# Designing a minibinder against a betaproteobacterial lytic enzyme

The target is a lytic enzyme from Betaproteobacteria: MADALVTAAQLHAIMPLAGARADVFAVPLAAAMLQFEINTPTRVAAFVAQVAHESGQLRLLREIWGPTPTQRRYEGRADLGNTEVGDGKRFMGRGLIQVTGRKNYLLCGFGLHLDLLTHPELLELPVHAAASAGWYWHTHNLNRFADAGDFVGLTRAINGGINGIAERRAFWVKAKAVLGA

The starting binder is: QKYNLSLFKLTKQERLDVLIYFLGQYGVSKSFVRKRGNDPKNVKILQELVTKRAQGKIVTQEEVDEALEKVLQ

Backbone model:
Amino acid sequence: MADALVTAAQLHAIMPLAGARADVFAVPLAAAMLQFEINTPTRVAAFVAQVAHESGQLRLLREIWGPTPTQRRYEGRADLGNTEVGDGKRFMGRGLIQVTGRKNYLLCGFGLHLDLLTHPELLELPVHAAASAGWYWHTHNLNRFADAGDFVGLTRAINGGINGIAERRAFWVKAKAVLGA
Amino acid sequence: QKYNLSLFKLTKQERLDVLIYFLGQYGVSKSFVRKRGNDPKNVKILQELVTKRAQGKIVTQEEVDEALEKVLQ
């Protein structure tokens, strides 16, 4: 019997609003965790907590496009690689951790063996939404924060600040209890 | 593979970004790639590995090391 890094029951306990999505995402998330070395209870707890916050407990796989003022600024942003007309909307945040921008879609696609420049919508499929979160985590070496117990530093690395820290920390406390971390 | 990345539509900067990302997985520093990867001869050598990886094939550490030896000559 193989021990999965996370189970649907654990996801239900950590994310009470996920509903059936916990069942949909259990296998994809466990696979992403294995692939991207998110492979101790401490690492898994931190990862699930951030995914829970970023995805609204697995309910949001894509930004709701307005555009908002922030979303309007995606267009033409050099640090996102959004140098072609329409790139801002085309490469809006997708996946469980909101991969955003043409450059990040390119690199994520290269890492996952997907053509995400041509098919950005693939990040809305559960297997790829989960894998892209694992990819983001691994590429940014976020295990170092989890291993050190530095949840504030982890939040800054994902968010660019500490927005939502109270909610993220509540998920983290719950995830640690559920996962035995 | 049905959804493989199309490399021919990438800008020069995008190709460099992929190269930095890719070789980083094999322990090659970003600064090394920026320093050596701008020479057209070196880019051609390294692009063969990127193309192989983009096709979903495995690129070994040995293949990367062999390519780096050519770049350093």

Every structure and outcome described here is a computed prediction, and none has been measured in an experiment.

## Design 1: Ser6→Asn, Val18→Thr, Arg53→Ile

Q: Is predicted binding gained or reduced when the starting binder, our initial template, takes Ser6→Asn, Val18→Thr and Arg53→Ile?

A: Greatly reduced, and the binder can no longer be placed reliably. In the template, Val18 rests against the target's Leu106 and Phe110, while Arg53 touches target Phe110 and hydrogen-bonds through its backbone to target His113. Threonine may bring an unwelcome hydroxyl to this greasy patch, though its effect cannot be separated from the others.

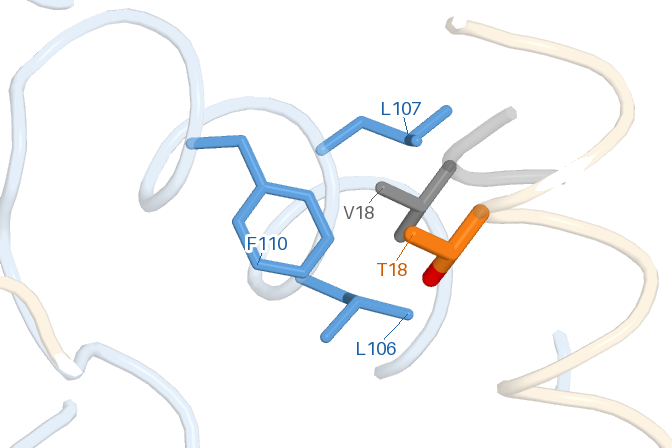
Val18→Thr, with the old side chain in gray, the new one in orange, and target Leu106, Leu107 and Phe110 in blue. These views use one predicted model apiece and draw its polar contacts as dashes; some don't hold up in repeat predictions, and the text doesn't count them.

## Design 2: Phe22→Tyr, Arg53→Ala, Ala54→Leu

Q: True or false: compared with the template, Phe22→Tyr, Arg53→Ala and Ala54→Leu change predicted binding very little.

A: False; predicted binding deteriorates sharply. On the binder's first helix, Tyr22 trades packing against target Phe110 for hydrogen bonds to the target's Trp135 and Leu107 backbone. On its third helix, Leu54 still reaches that phenylalanine, but Ala53 lets go. The new polar contacts apparently cannot repay the lost packing.

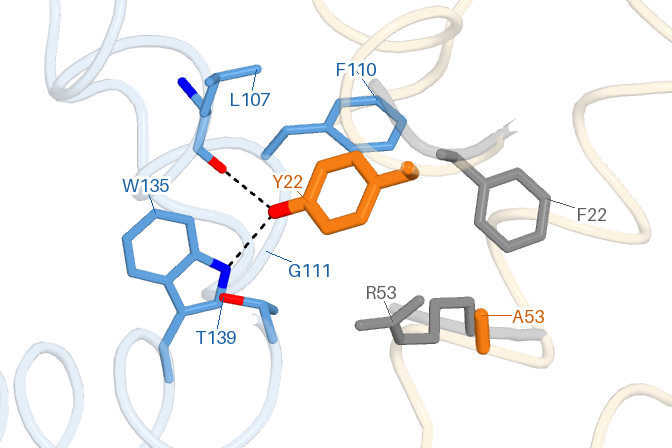
Arg53→Ala and Phe22→Tyr near target Leu107, Phe110 and Trp135, with the old binder overlaid on the new pose.

## Design 3: Leu10→Tyr, Phe22→Leu, Gly56→Val

Q: Do Leu10→Tyr, Phe22→Leu and Gly56→Val compromise modelled binding relative to the template?

A: Yes, severely. The binder's loop residue Tyr10 keeps target Leu106 and adds target Phe110 and Leu117, but the whole binder shifts. Its Leu22 only grazes target Phe110, and its Val50 and Arg53 stop packing there, which may outweigh the gains.

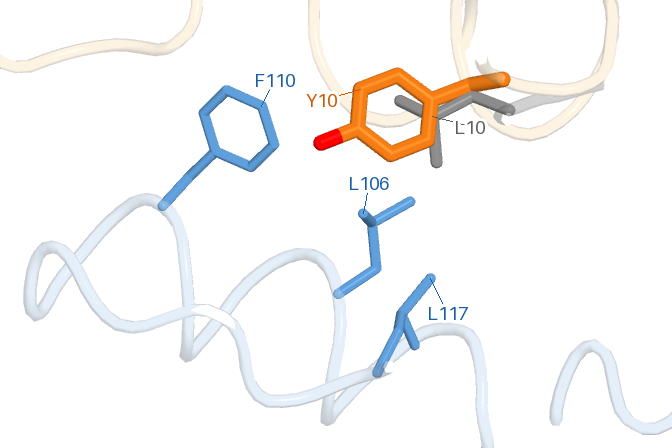
Leu10→Tyr beside target Leu106, Phe110 and Leu117.

## Design 4: Tyr3→His, Glu14→Tyr, Val50→Trp

Q: Is computed binding gained or reduced with Tyr3→His, Glu14→Tyr and Val50→Trp?

A: Reduced by a wide margin, with no dependable pose to inspect. Tyrosine cannot replace the salt bridge from binder Glu14 to target Arg102, and tryptophan may be too bulky for valine's place against target Phe110.

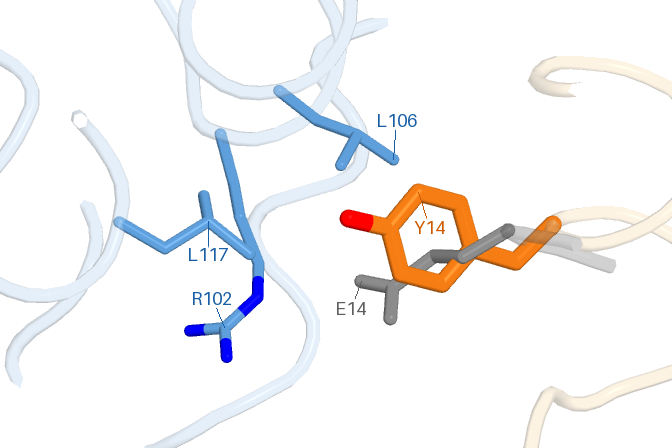
Glu14→Tyr overlaid on the earlier pose, near target Arg102, Leu106 and Leu117.

## Design 5: Tyr3→Lys, Ser6→Asn, Glu14→Asp

Q: True or false: Tyr3→Lys, Ser6→Asn and Glu14→Asp make little difference to predicted binding.

A: False; it is expected to weaken. The binder's Tyr3 lies against target His119 and Leu122 and shares a backbone hydrogen bond with target Asp115, whereas Lys3 merely touches that aspartate. Binder Asp14 preserves the salt bridge to target Arg102, so losing the tyrosine ring is the likelier cause.

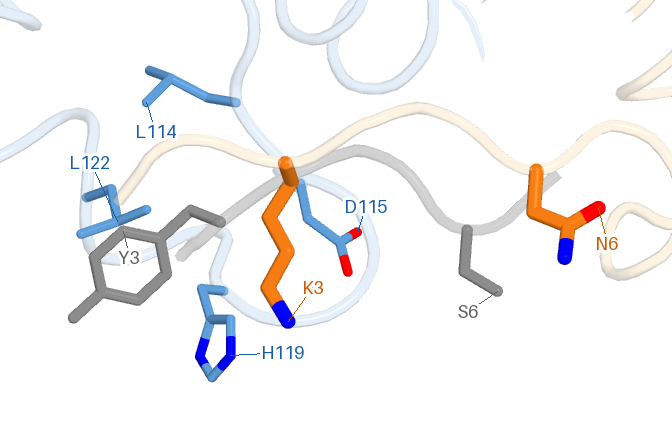
Tyr3→Lys and Ser6→Asn with target Asp115, His119 and Leu122.

## Design 6: Tyr3→Thr, Asp17→Glu, Tyr21→Phe

Q: Do Tyr3→Thr, Asp17→Glu and Tyr21→Phe compromise predicted binding?

A: Yes, badly, and no convincing complex emerges. The template's Tyr21 nestles among target Leu107, Phe110, Gly111 and Thr139 and hydrogen-bonds to target Trp135. Phenylalanine lacks the hydroxyl for that bond. Shrinking binder Tyr3 or lengthening Asp17, the salt-bridge partner of target Lys103, could also contribute.

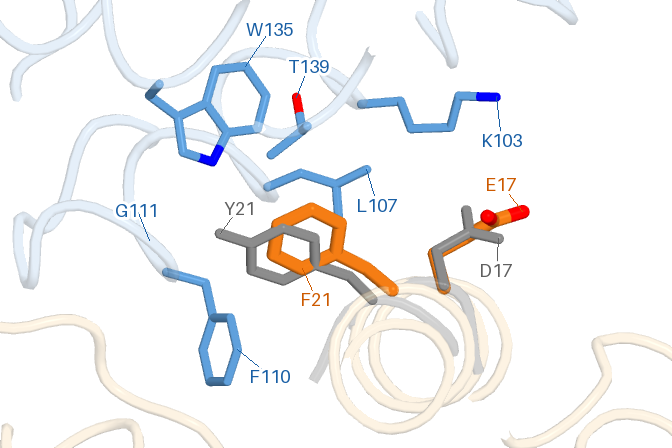
Tyr21→Phe and Asp17→Glu with target Lys103, Leu107, Phe110 and Trp135.

## Design 7: Glu14→Asp, Leu16→Glu, Asp17→Phe

Q: Is modelled binding gained or reduced with Glu14→Asp, Leu16→Glu and Asp17→Phe?

A: Gained, and this design becomes the template. Binder Phe17 gives up the salt bridge to target Lys103 but still lies against it, plausibly because lysine's long hydrocarbon stem suits an aromatic ring. The binder's Asp14 stays paired with target Arg102, its Glu16 makes no lasting contact, and its Ala54 gains a backbone hydrogen bond to target His113. The credit belongs to the mutations as a group.

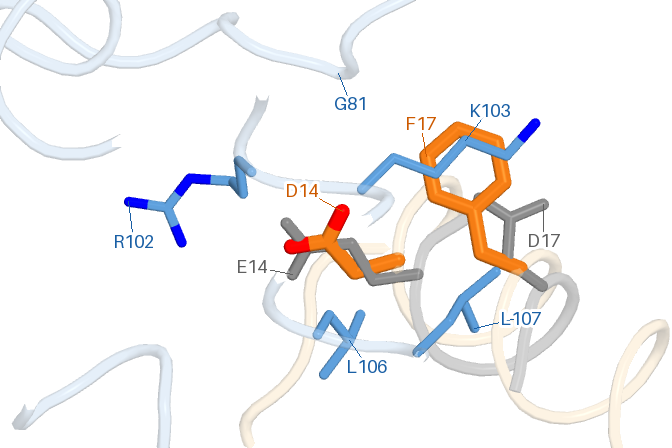
Asp17→Phe and Glu14→Asp with target Arg102, Lys103 and Leu106.

## Design 8: Tyr3→Leu, Ser6→Asn, Arg53→Lys

Q: True or false: compared with the new template, Tyr3→Leu, Ser6→Asn and Arg53→Lys change predicted binding very little.

A: True, so the template stays. Binder Leu3 covers most of the surface the tyrosine now occupies, including target Phe110, His113, Leu114 and Asp115. Binder Lys53 loses the backbone hydrogen bond to target His113 but still leans on target Phe110. Similar packing probably explains the similar result.

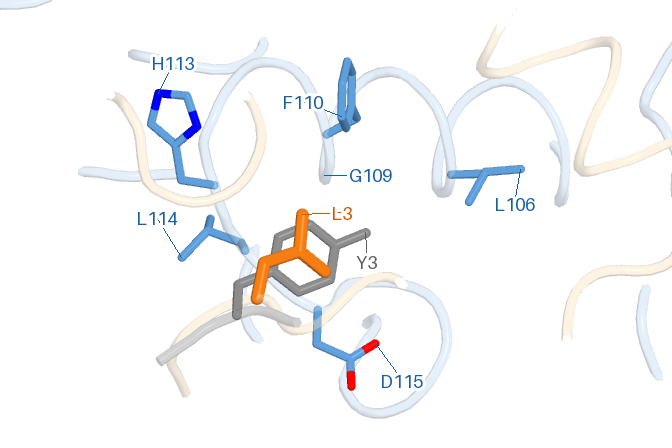
Tyr3→Leu beside target Phe110, His113, Leu114 and Asp115.

## Design 9: Tyr3→Leu, Ile58→Glu, Val71→Ile

Q: Do Tyr3→Leu, Ile58→Glu and Val71→Ile compromise computed binding?

A: No, the design roughly matches the template, which is retained. Leucine again offers a hydrophobic surface to target Phe110 and the neighboring loop, while the binder's positions 58 and 71 stay out of steady contact.

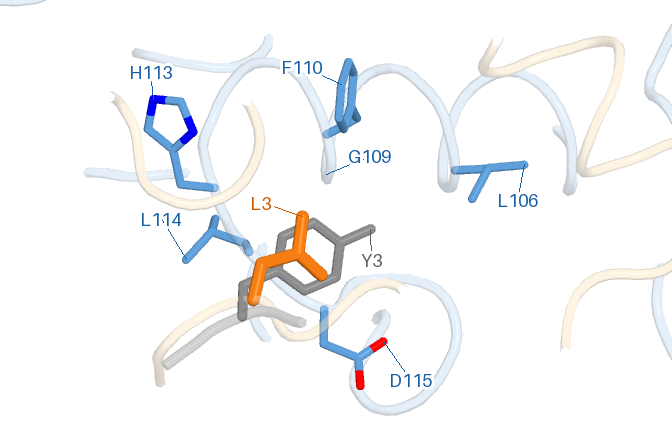
Tyr3→Leu with target Gly109, Phe110 and His113.

## Design 10: Tyr3→Lys, Phe8→Ala, Phe17→Asp

Q: Is predicted binding gained or reduced with Tyr3→Lys, Phe8→Ala and Phe17→Asp?

A: Much reduced. Binder Lys3 only brushes target His113 and Asp115, and the restored Asp17 touches target Lys103 without recovering its salt bridge. Both mutations replace a ring with a charge where packing seems to matter. Binder position 8 has no stable target contact either way.

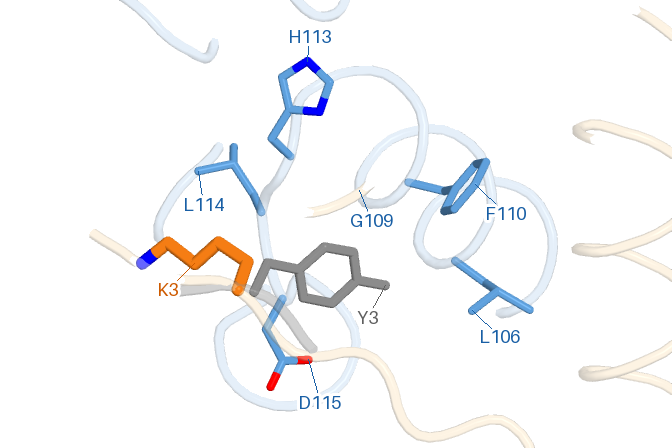
Tyr3→Lys near target Phe110, His113 and Asp115.

## Design 11: Gln1→Met, Arg53→Lys, Glu66→Lys

Q: True or false: Gln1→Met, Arg53→Lys and Glu66→Lys leave modelled binding nearly unchanged.

A: False; modelled binding improves, and all three mutations enter the template. The contacts do not explain why. Binder Lys53 keeps arginine's packing against target Phe110 but drops the backbone hydrogen bond to target His113, and neither Met1 nor Lys66 settles on the target.

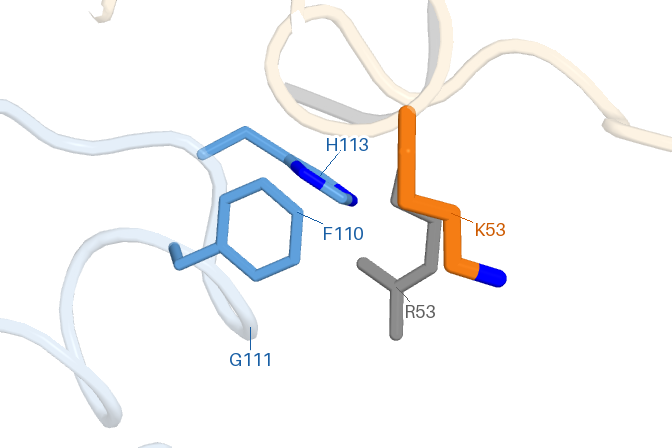
Arg53→Lys beside target Phe110, Gly111 and His113.

## Design 12: Tyr3→Leu, Lys44→Glu, Asp65→Glu

Q: Do Tyr3→Leu, Lys44→Glu and Asp65→Glu compromise predicted binding relative to the updated template?

A: Yes, they do. Binder Leu3 retains target His113, Leu114 and Asp115 and even adds target Phe110, so the contacts offer no clear reason. Since leucine is tolerated in designs 8 and 9, the changed template or the mutations outside the interface, including a charge reversal, may be responsible.

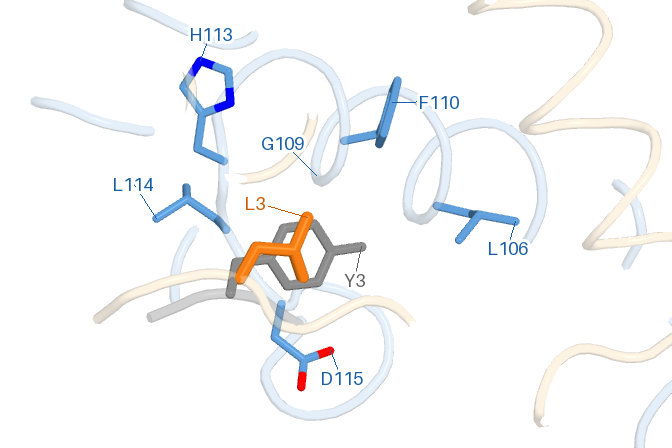
Tyr3→Leu alongside target Phe110, His113, Leu114 and Asp115.

## Design 13: Tyr3→Leu, Asn38→Lys, Leu72→Phe

Q: Is computed binding gained or reduced with Tyr3→Leu, Asn38→Lys and Leu72→Phe?

A: Reduced. Binder Leu3 meets the same target loop residues as the tyrosine, and the other two positions do not engage the target before or after. The interface leaves this loss unexplained.

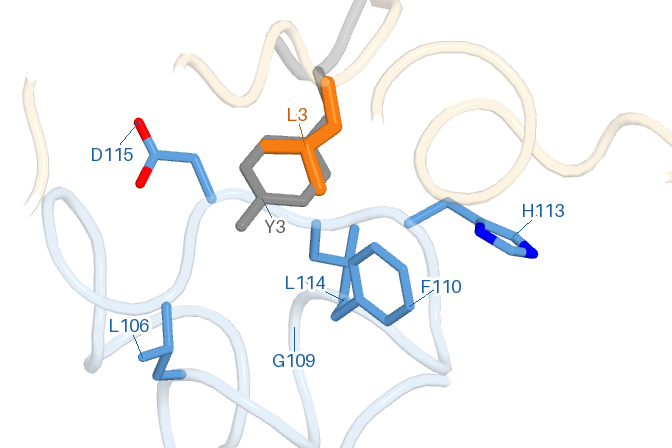
Tyr3→Leu near target His113, Leu114 and Asp115.

## Design 14: Tyr3→Phe, Asp14→Ala, Ala54→Tyr

Q: True or false: Tyr3→Phe, Asp14→Ala and Ala54→Tyr hardly affect predicted binding.

A: False; predicted binding falls steeply. Binder Ala14 forfeits the salt bridge to target Arg102, and binder Phe3 keeps only target Asp115. The much larger Tyr54 hydrogen-bonds to the backbone of target Leu114, while alanine's backbone bond to target His113 disappears. The binder also moves, perhaps loosened by the missing charge and pushed by the added bulk.

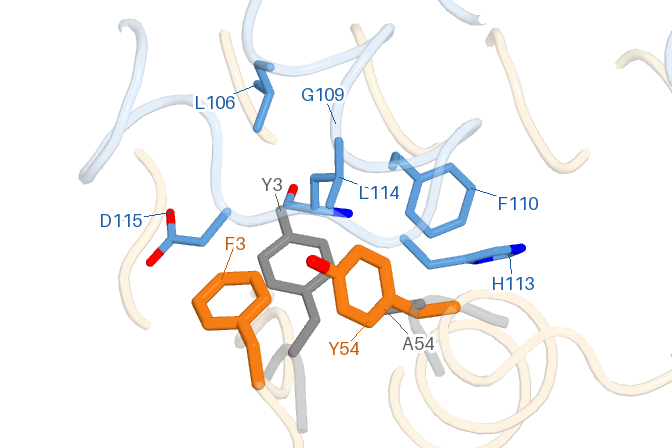
Tyr3→Phe and Ala54→Tyr with target Phe110, His113, Leu114 and Asp115.

## Design 15: Tyr3→Leu, Tyr21→Glu, Leu46→Ile

Q: Do Tyr3→Leu, Tyr21→Glu and Leu46→Ile compromise modelled binding?

A: Yes, heavily. Binder Glu21 still touches target Leu107 and Phe110, but it puts a charge on that hydrophobic surface and loses the hydrogen bond to target Trp135. It is the leading suspect, since the binder's Leu3 keeps its loop contacts and its Ile46 sits outside the interface.

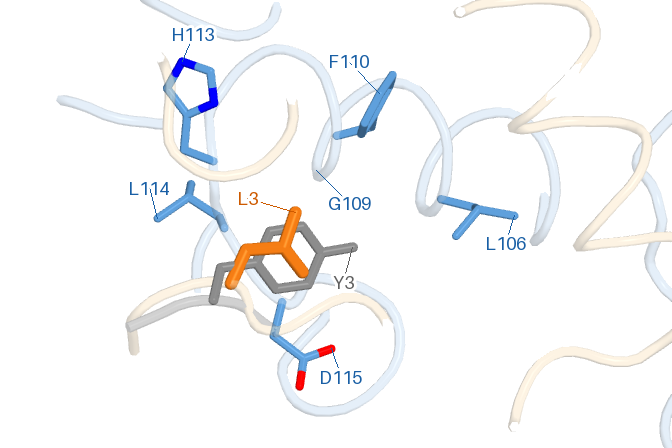
Tyr3→Leu with target Leu106, Phe110 and Leu114.

## Design 16: Asp14→Ser, Phe17→Tyr, Val50→Arg

Q: Is predicted binding gained or reduced with Asp14→Ser, Phe17→Tyr and Val50→Arg?

A: Sharply reduced, and the binder's placement becomes uncertain. Serine removes the charge facing target Arg102, tyrosine adds a hydroxyl near target Gly81 and Lys103, and arginine brings a long, charged chain to the edge of target Phe110. Any of these could hurt.

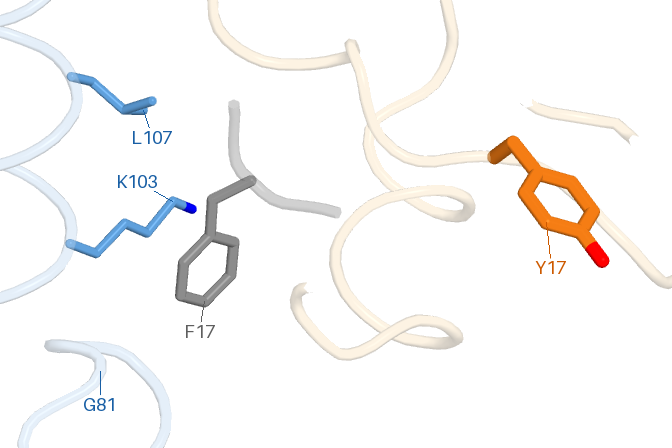
Phe17→Tyr overlaid on the earlier pose, near target Gly81, Lys103 and Leu107.

## Design 17: Phe17→Met, Tyr21→Leu, Ala54→Leu

Q: True or false: Phe17→Met, Tyr21→Leu and Ala54→Leu change computed binding very little.

A: False; computed binding is far weaker, with no trustworthy pose. The binder loses the rings that meet target Lys103, Leu107 and Phe110, along with the hydroxyl that reaches target Trp135, and may be crowded at position 54. Hydrophobicity alone does not seem to be enough.

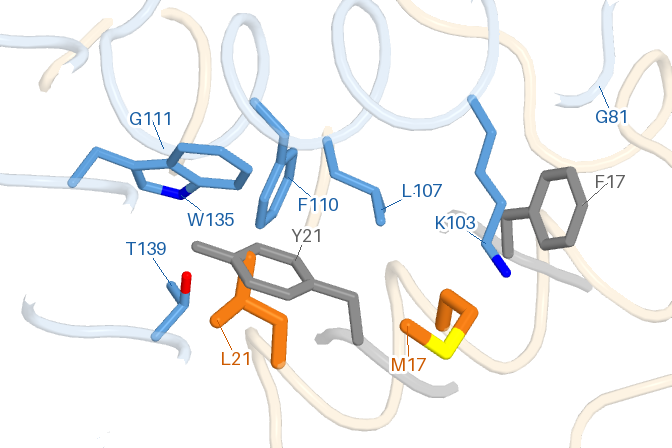
Tyr21→Leu and Phe17→Met with target Lys103, Leu107, Phe110 and Trp135.

## Design 18: Leu5→Val, Phe22→Ile, Gly56→Leu

Q: Do Leu5→Val, Phe22→Ile and Gly56→Leu compromise predicted binding?

A: Yes, greatly. Binder Val5 and Ile22 both still touch target Phe110, and Leu56 loses only a glancing contact with target His113, so the contacts explain little. The smaller, beta-branched side chains may fit less snugly, or the binder's loop may need glycine's flexibility.

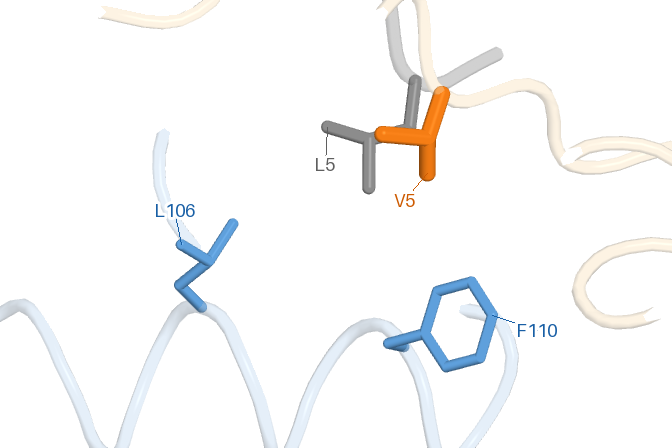
Leu5→Val beside target Leu106 and Phe110.

## The resulting binder

Design 11 is the best overall and is predicted to bind far better than the starting binder, with a confidently modelled interface. It carries Glu14→Asp, Leu16→Glu and Asp17→Phe from design 7, plus Gln1→Met, Arg53→Lys and Glu66→Lys.

Its sequence is: MKYNLSLFKLTKQDREFVLIYFLGQYGVSKSFVRKRGNDPKNVKILQELVTKKAQGKIVTQEEVDKALEKVLQ

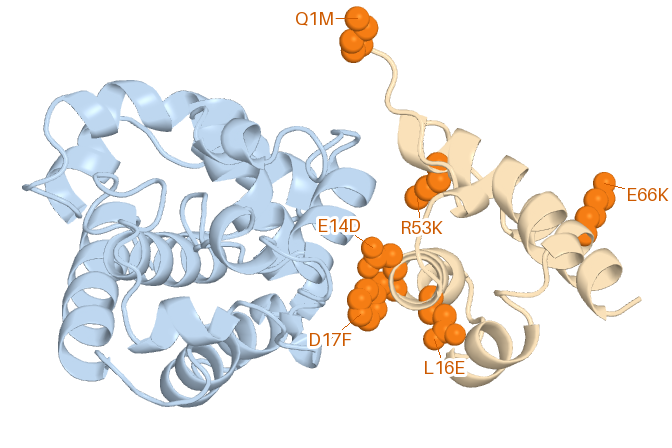
The whole final complex, with the target in pale blue, the binder in pale orange, and side chains that differ from the start as orange spheres.

## What this target wants from a binder

The predictions favor a close hydrophobic fit around the target's Phe110, supplied by the binder's Leu5, Val18, Tyr21, Phe22, Lys53 and Ala54. Because mutations always come in groups here, each preference is an inference.

On the binder's first helix, they favor an acid at position 14 to pair with target Arg102, phenylalanine at 17 against target Gly81 and Lys103, tyrosine at 21 to hydrogen-bond with target Trp135, and phenylalanine at 22. The third helix does best with a long lysine or arginine at 53 and a small alanine at 54, whose backbone bonds to target His113. Binder position 3 favors tyrosine against the target's loop from His113 to Asp115, with leucine tolerated in some designs.

The predictions argue against lysine at binder position 3, a neutral residue at 14, replacing the rings at 21 and 22, and added bulk at 50, 54 or 56. They also suggest that a new hydrogen bond is a poor trade when it costs packing around the target's Phe110.